# Fitting a nanobody to the strands of an SRPBCC domain

A glutamate extends its negative charge from one strand of the target, close to a tyrosine and an isoleucine. The protein is a ligand-binding SRPBCC domain-containing protein from Salipaludibacillus, and the binder is a nanobody (VHH). Structures and outcomes here are computed rather than measured, with each change in binding reflecting how a structure prediction model judges that variant's interface.

Target sequence: MFNLTFYYETIIDESLTEVWRFFQSTENLAQMTRLPKIAVLGDSNVYEGAKVHLRLNFLLLNFYWKGTISETVDGVYFIDEGEKLPWPIRSWQHVHTFKALSHNQTQMIDRISVSSFLPSRIMTIGLTMMFSNREKYLHHYFN

Starting nanobody: DVQLVESGGGLVQPGGSLRLSCAASESIEDFFYMAWYRQGPGEQRELVAVILLDDRTYYADSVKGRFTISRDNAKNMVYLLMSNLRPEDTAVYYCNRGPNSPWGQGTQVTVSS

Residues are numbered sequentially along each chain, not by an antibody scheme. Each candidate is made from and compared with the best design so far, called the template.

## 1. Y33R

Problem: What happens when arginine replaces the binder's Y33 in CDR1?

Solution: Computed binding goes up sharply. Y33 hydrogen-bonds to target E71 and Y77 and rests against Y77 and I79. R33 trades these contacts for a salt bridge with E71, and that charge pairing may explain the gain. Binder F32 also shifts from target Y7 and T97 toward I79. This candidate becomes the template.

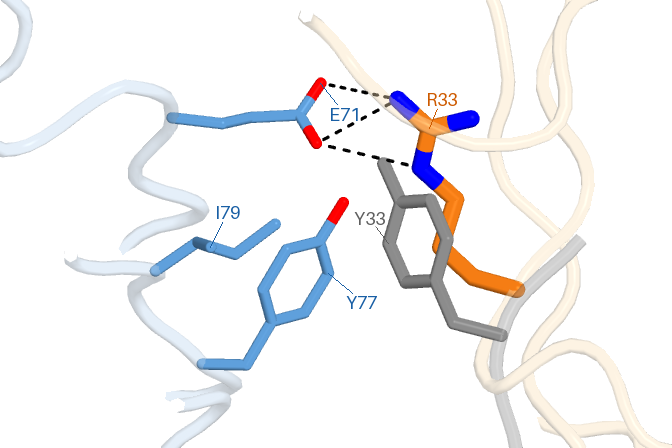
Y33R beside target E71, Y77 and I79, with the old side chain gray, the new one orange and target residues blue. Each close-up shows one of several predicted models, with close polar atoms joined by dashes; the description keeps to bonds found in a majority of the models.

## 2. L53F and P99G

Problem: How does the binder fare with L53F in CDR2 and P99G in CDR3?

Solution: It is predicted to bind much more weakly, and the model cannot place it reliably. L53 has no lasting target contact, whereas P99 lies against target S70, E71 and I79. Glycine removes that surface and may loosen the loop, though the bulkier F53 could also be responsible.

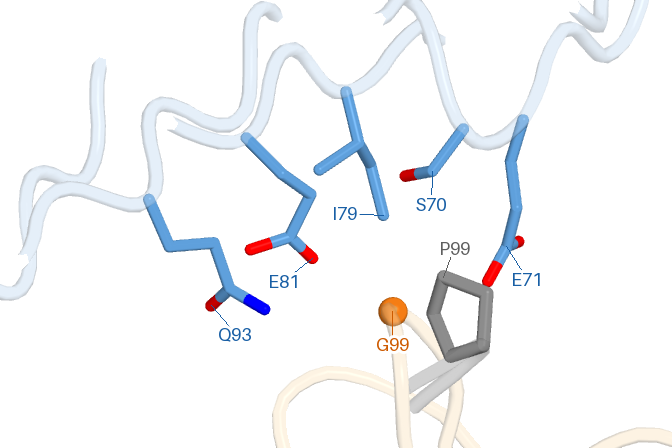
P99G near target S70, E71, I79, E81 and Q93.

## 3. D54Y and N100H

Problem: What follows from D54Y in CDR2 together with N100H in CDR3?

Solution: The pair is predicted to be strongly deleterious, leaving the binding mode uncertain. In the template, D54 only grazes target K99, and N100 hydrogen-bonds to target E81. Both replacements put rings where small polar groups sit, and either might fit poorly.

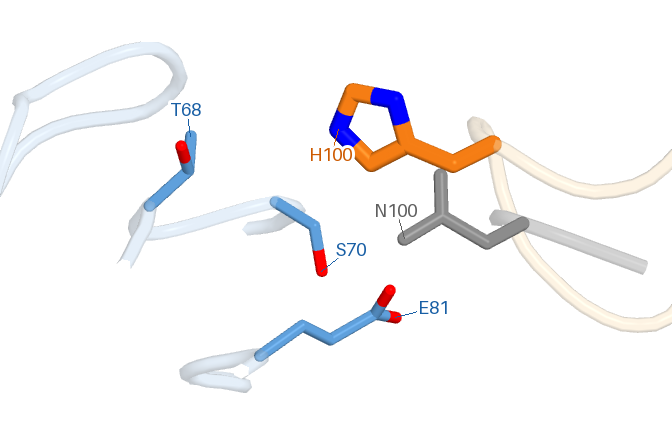
N100H near target T68, S70 and E81.

## 4. D30L and L52I

Problem: What is the effect of D30L in CDR1 with L52I in CDR2?

Solution: Computed binding falls steeply. Yet L30 skims target R111 just as D30 does, and I52 keeps the leucine's contact with target Y77. Binder N100 stops nestling against target E81, but the contacts do not explain so large a drop.

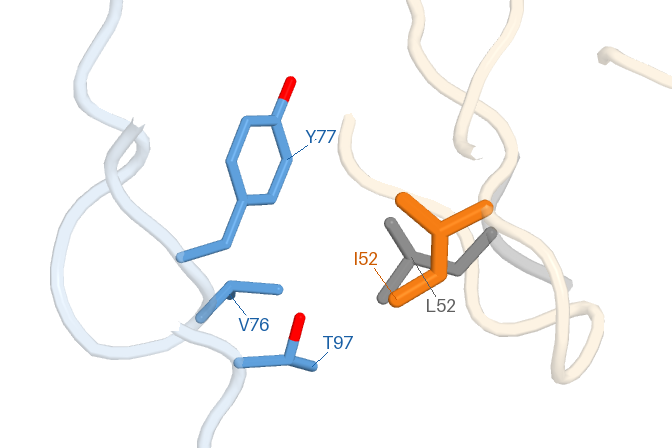
L52I near target V76, Y77 and T97.

## 5. R33M and Y58H

Problem: How do R33M in CDR1 and Y58H in CDR2 affect the complex?

Solution: Together they are predicted to stabilize it. M33 gives up the salt bridge with target E71 and lies against Y77 and I79, while H58 covers target V73 and V76 as the tyrosine does. Binder F32 returns to target Y7 and T97, and framework Y37 closes against E71. Flexible, nonpolar methionine plausibly suits its neighbors, but neither replacement can be credited alone. Both enter the template.

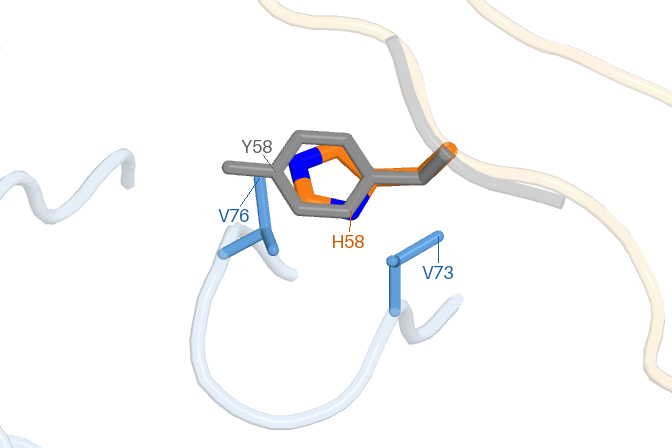
Y58H beside target V73 and V76.

## 6. M33R and D54P

Problem: What if arginine returns in CDR1 through M33R, accompanied by D54P in CDR2?

Solution: The candidate is predicted to bind far more weakly and has no dependable pose. In the template, M33 touches target Y77 and I79, and D54 forms a salt bridge with target K99. Because an earlier template accommodates R33, suspicion falls on proline, which removes a charge and constrains the backbone, though it is not tested alone.

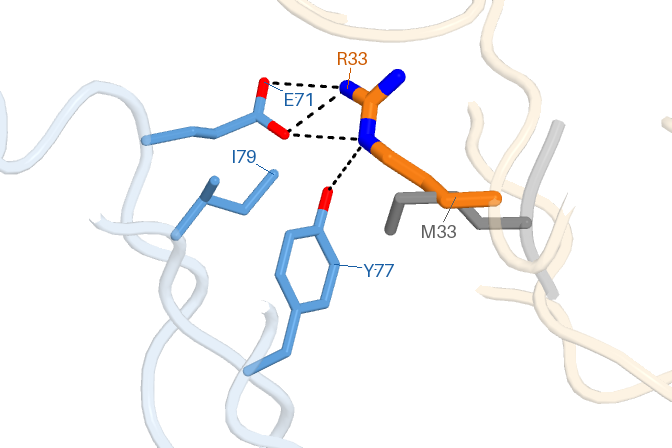
M33R near target E71, Y77 and I79.

## 7. V50A

Problem: What does shortening the binder's V50 to alanine do in CDR2?

Solution: This single replacement is predicted to impair binding severely. V50 presses against target Y77, which A50 hardly reaches. Losing two methyl groups probably leaves a gap beside the aromatic ring.

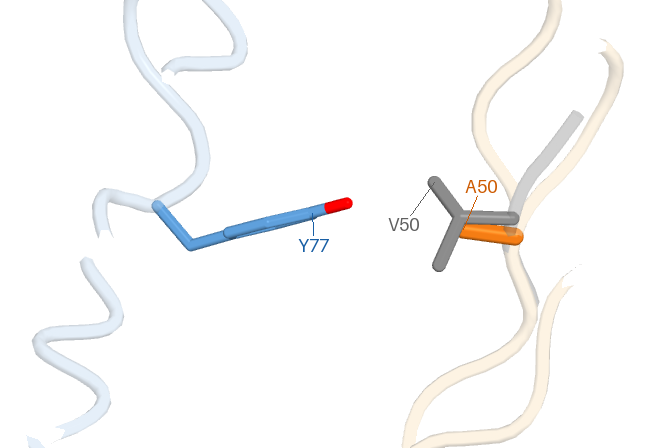
V50A beside target Y77.

## 8. R56Y and P99N

Problem: How does the binder respond to R56Y in CDR2 and P99N in CDR3?

Solution: Computed binding drops greatly, and no trustworthy arrangement emerges. R56 hydrogen-bonds to the backbone of target F98 and lies along target K99, while binder P99 meets target S70, E71 and I79. Tyrosine may not reproduce arginine's bond, and asparagine lacks proline's rigid ring, so either could matter.

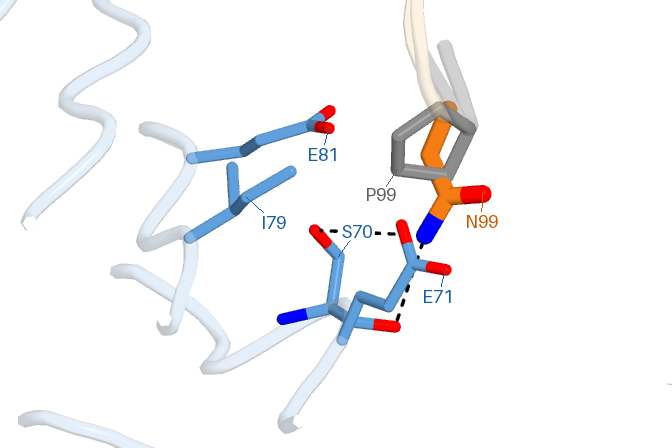
P99N near target S70, E71, I79 and E81.

## 9. N100K

Problem: What comes of N100K in the binder's CDR3?

Solution: It is predicted to be deleterious. N100 hydrogen-bonds to target E81, whereas K100 touches that glutamate without forming a hydrogen bond or salt bridge. In this setting the lysine apparently cannot bring its charge into a useful position. The template keeps N100.

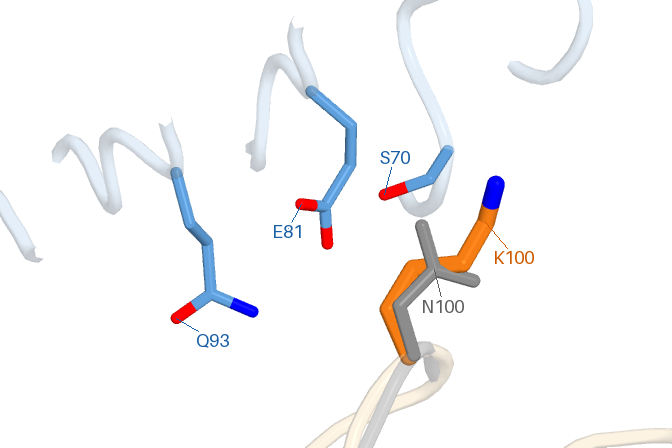
N100K near target S70, E81 and Q93.

## 10. G98F and N100K

Problem: What happens in CDR3 when G98F accompanies N100K?

Solution: The combination is predicted to improve binding. Binder G98 has no persistent contact, but F98 spreads across target I79, Q93, H94, V95 and R111. K100 now forms salt bridges with target E71 and E81 and a backbone hydrogen bond to Q93, where N100 engages only E81. An unfavorable approach between binder R97 and target R111 also disappears.

Since N100K alone lowers computed binding, adding G98F makes the difference, perhaps by seating the loop so that lysine reaches both acids. Both replacements join the template.

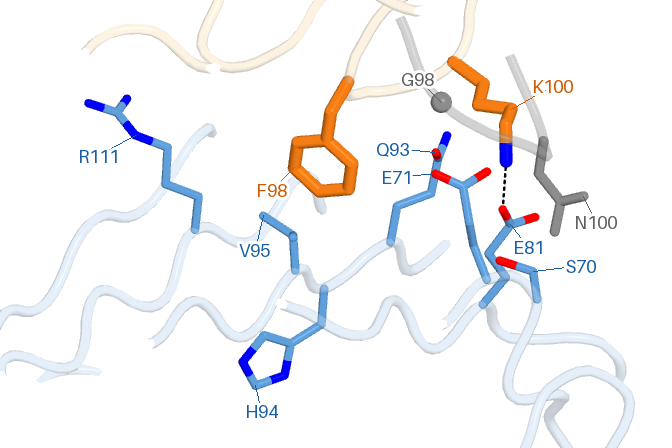
G98F and N100K among target E71, E81, Q93, V95 and R111, with the old binder laid onto the new pose.

## 11. R56D and K100N

Problem: What results from R56D in CDR2 and K100N in CDR3?

Solution: They are predicted to destabilize the complex greatly, and its geometry becomes uncertain. Aspartate cannot donate R56's hydrogen bond to the backbone of target F98, and neutral asparagine cannot form K100's salt bridges with target E71 and E81. Both losses may contribute.

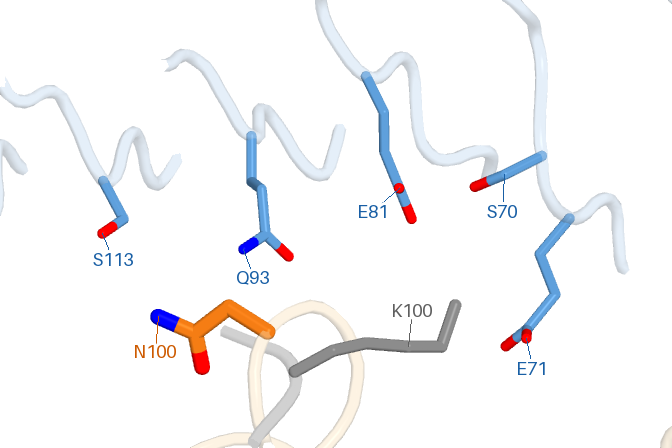
K100N near target E71, E81 and Q93, with the variant laid onto the earlier design's pose.

## 12. R56Y and K100T

Problem: How do R56Y and K100T fare at the same binder positions?

Solution: Computed binding again goes far down, with no credible placement. Tyrosine replaces the arginine that grips the backbone at target F98, and threonine has neither the reach nor the charge to bridge target E71 and E81. Their separate effects remain unknown.

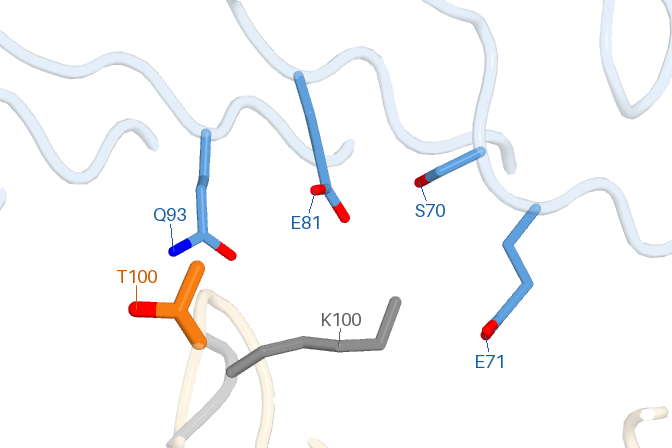
K100T near target E71, E81 and Q93, with the variant laid onto the earlier design's pose.

## 13. F32A

Problem: What does F32A do in the binder's CDR1?

Solution: It is predicted to weaken binding drastically, and the model no longer settles on a pose. F32 covers target V95, T97, I109 and R111. Alanine's methyl group cannot span that patch, which suggests that the ring anchors the loop.

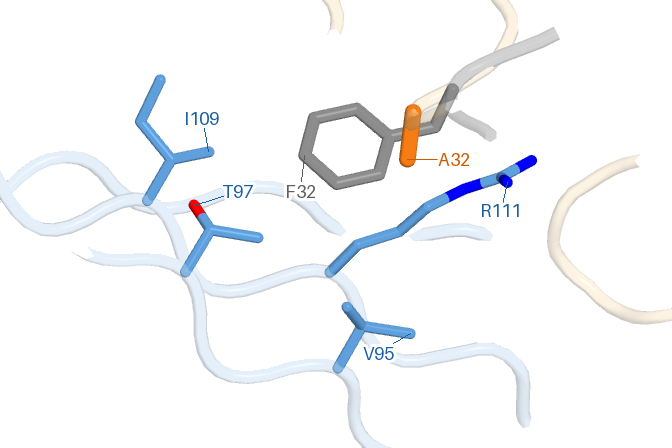
F32A near target V95, T97, I109 and R111.

## 14. R56N and F98E

Problem: What is the effect of R56N in CDR2 with F98E in CDR3?

Solution: The pair is predicted to impair binding heavily. N56 loses the backbone bond to target F98 and scarcely meets K99. Binder E98 gains a hydrogen bond to target Q93 and a salt bridge with R111, but abandons the ring's contacts with I79, H94 and V95. The salt bridges from binder D54 to target K99 and from binder K100 to target E71 also vanish. The new polar contacts seemingly cannot repay these losses.

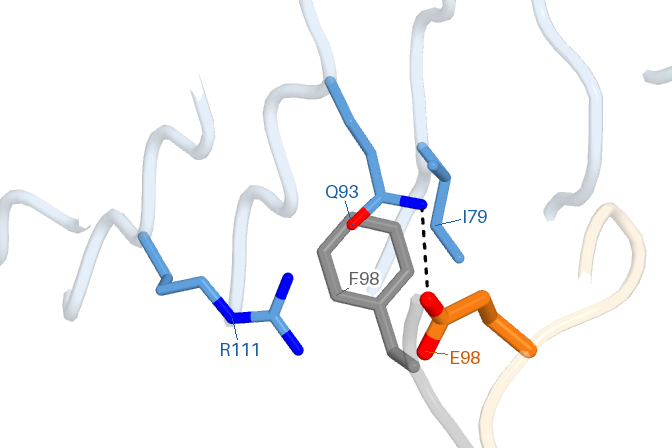
F98E near target I79, Q93 and R111, with the old binder laid onto the new pose.

## 15. L52S and L53V

Problem: What happens when L52S and L53V shorten adjacent side chains in CDR2?

Solution: The binder is predicted to bind much more weakly, in no well-defined orientation. L52 only brushes target V76, and L53 only brushes target R111, so direct contacts explain little. The leucines may instead support the loop's shape.

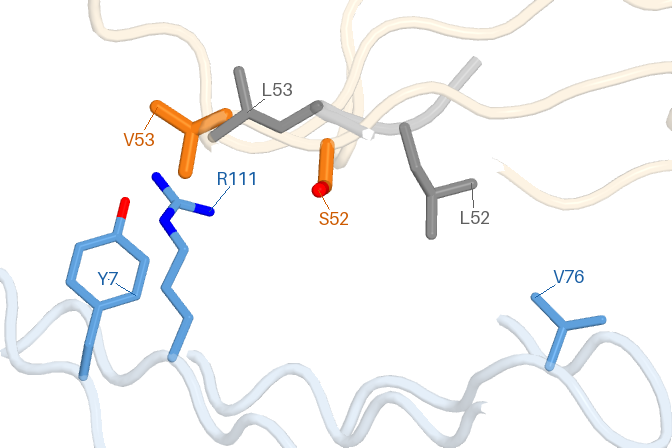
L52S and L53V near target Y7, V76 and R111.

## 16. M33I and K100N

Problem: How does M33I in CDR1 combine with K100N in CDR3?

Solution: The result is predicted to be highly deleterious. I33 preserves methionine's contact with target Y77, but N100 loses both salt bridges and only skirts target E81 and Q93. Binder F98 also withdraws from target H94 and R111. The contacts point toward the missing lysine, although isoleucine's branching may contribute.

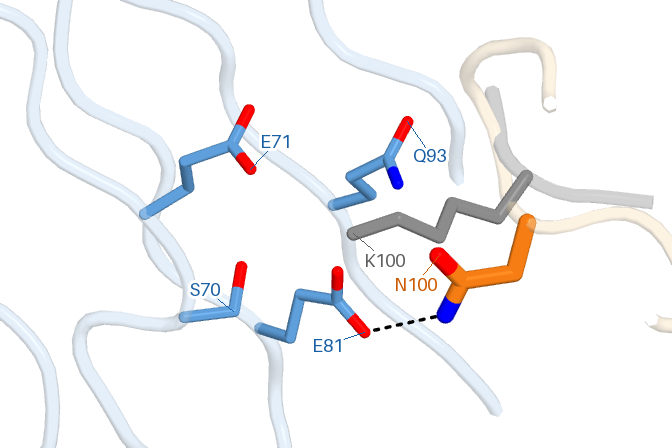
K100N near target S70, E71, E81 and Q93.

## 17. F32I and F98L

Problem: What follows when F32I in CDR1 and F98L in CDR3 exchange rings for aliphatic chains?

Solution: Computed binding goes down a long way. Of F32's target partners, I32 retains only R111. L98 touches target Y77 and I79 but leaves Q93, H94, V95 and R111. Neither now covers target V95, suggesting that hydrophobicity needs the right size and shape here.

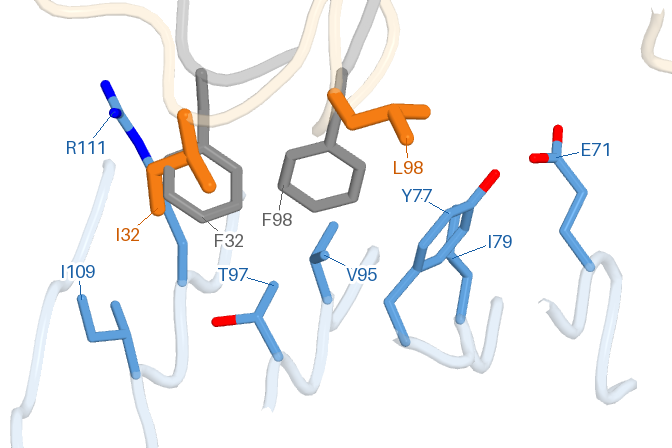
F32I and F98L near target Y77, I79, V95, T97, I109 and R111.

## 18. M33V and K100L

Problem: What do M33V in CDR1 and K100L in CDR3 bring?

Solution: They are predicted to destabilize the complex substantially. V33 still meets target Y77, but uncharged L100 forfeits the salt bridges with target E71 and E81. Binder F98 slips off target H94, V95 and R111. This hints that lysine and phenylalanine hold each other in place, though the valine's role is unresolved.

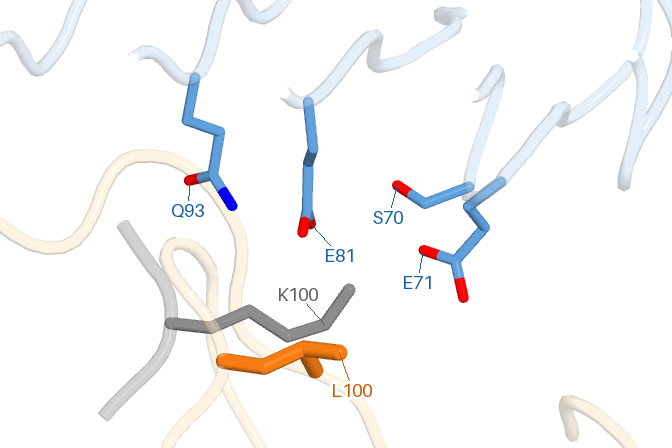
K100L near target S70, E71, E81 and Q93.

## The resulting design

Candidate 10 is the best overall, carrying Y33M, Y58H, G98F and N100K. Its interface is modelled with confidence, and it is predicted to bind far more tightly than the starting nanobody.

Final sequence: DVQLVESGGGLVQPGGSLRLSCAASESIEDFFMMAWYRQGPGEQRELVAVILLDDRTHYADSVKGRFTISRDNAKNMVYLLMSNLRPEDTAVYYCNRFPKSPWGQGTQVTVSS

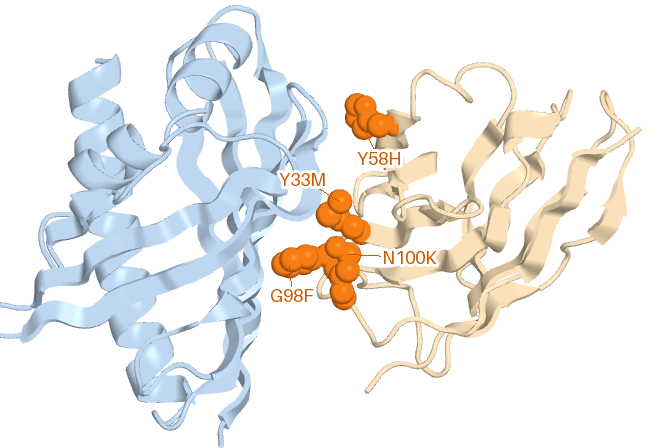
The final complex, with the target pale blue, the binder pale orange and side chains that differ from the start as orange spheres.

## What this target wants

The predictions favor aromatic rings at binder positions 32 and 98, covering the target strands around V95, I109 and R111. They favor lysine at binder position 100 to pair with target E71 and E81, but only alongside binder F98. Target Y77 is best met by nonpolar side chains, with valine at binder position 50 and methionine at 33, the latter introduced together with H58 over target V73 and V76.

Around this core, the favored design keeps framework Y37 and L47 against target E71, binder D54 paired with target K99, and binder R56 bonded to the target backbone at F98.

The clearest replacements to avoid are F32A and V50A, each predicted to be very costly alone. Evidence from paired replacements also argues against removing the binder's F98 ring, its R56 or K100 charge, or P99, and against altering L52 and L53 merely because their contacts look slight.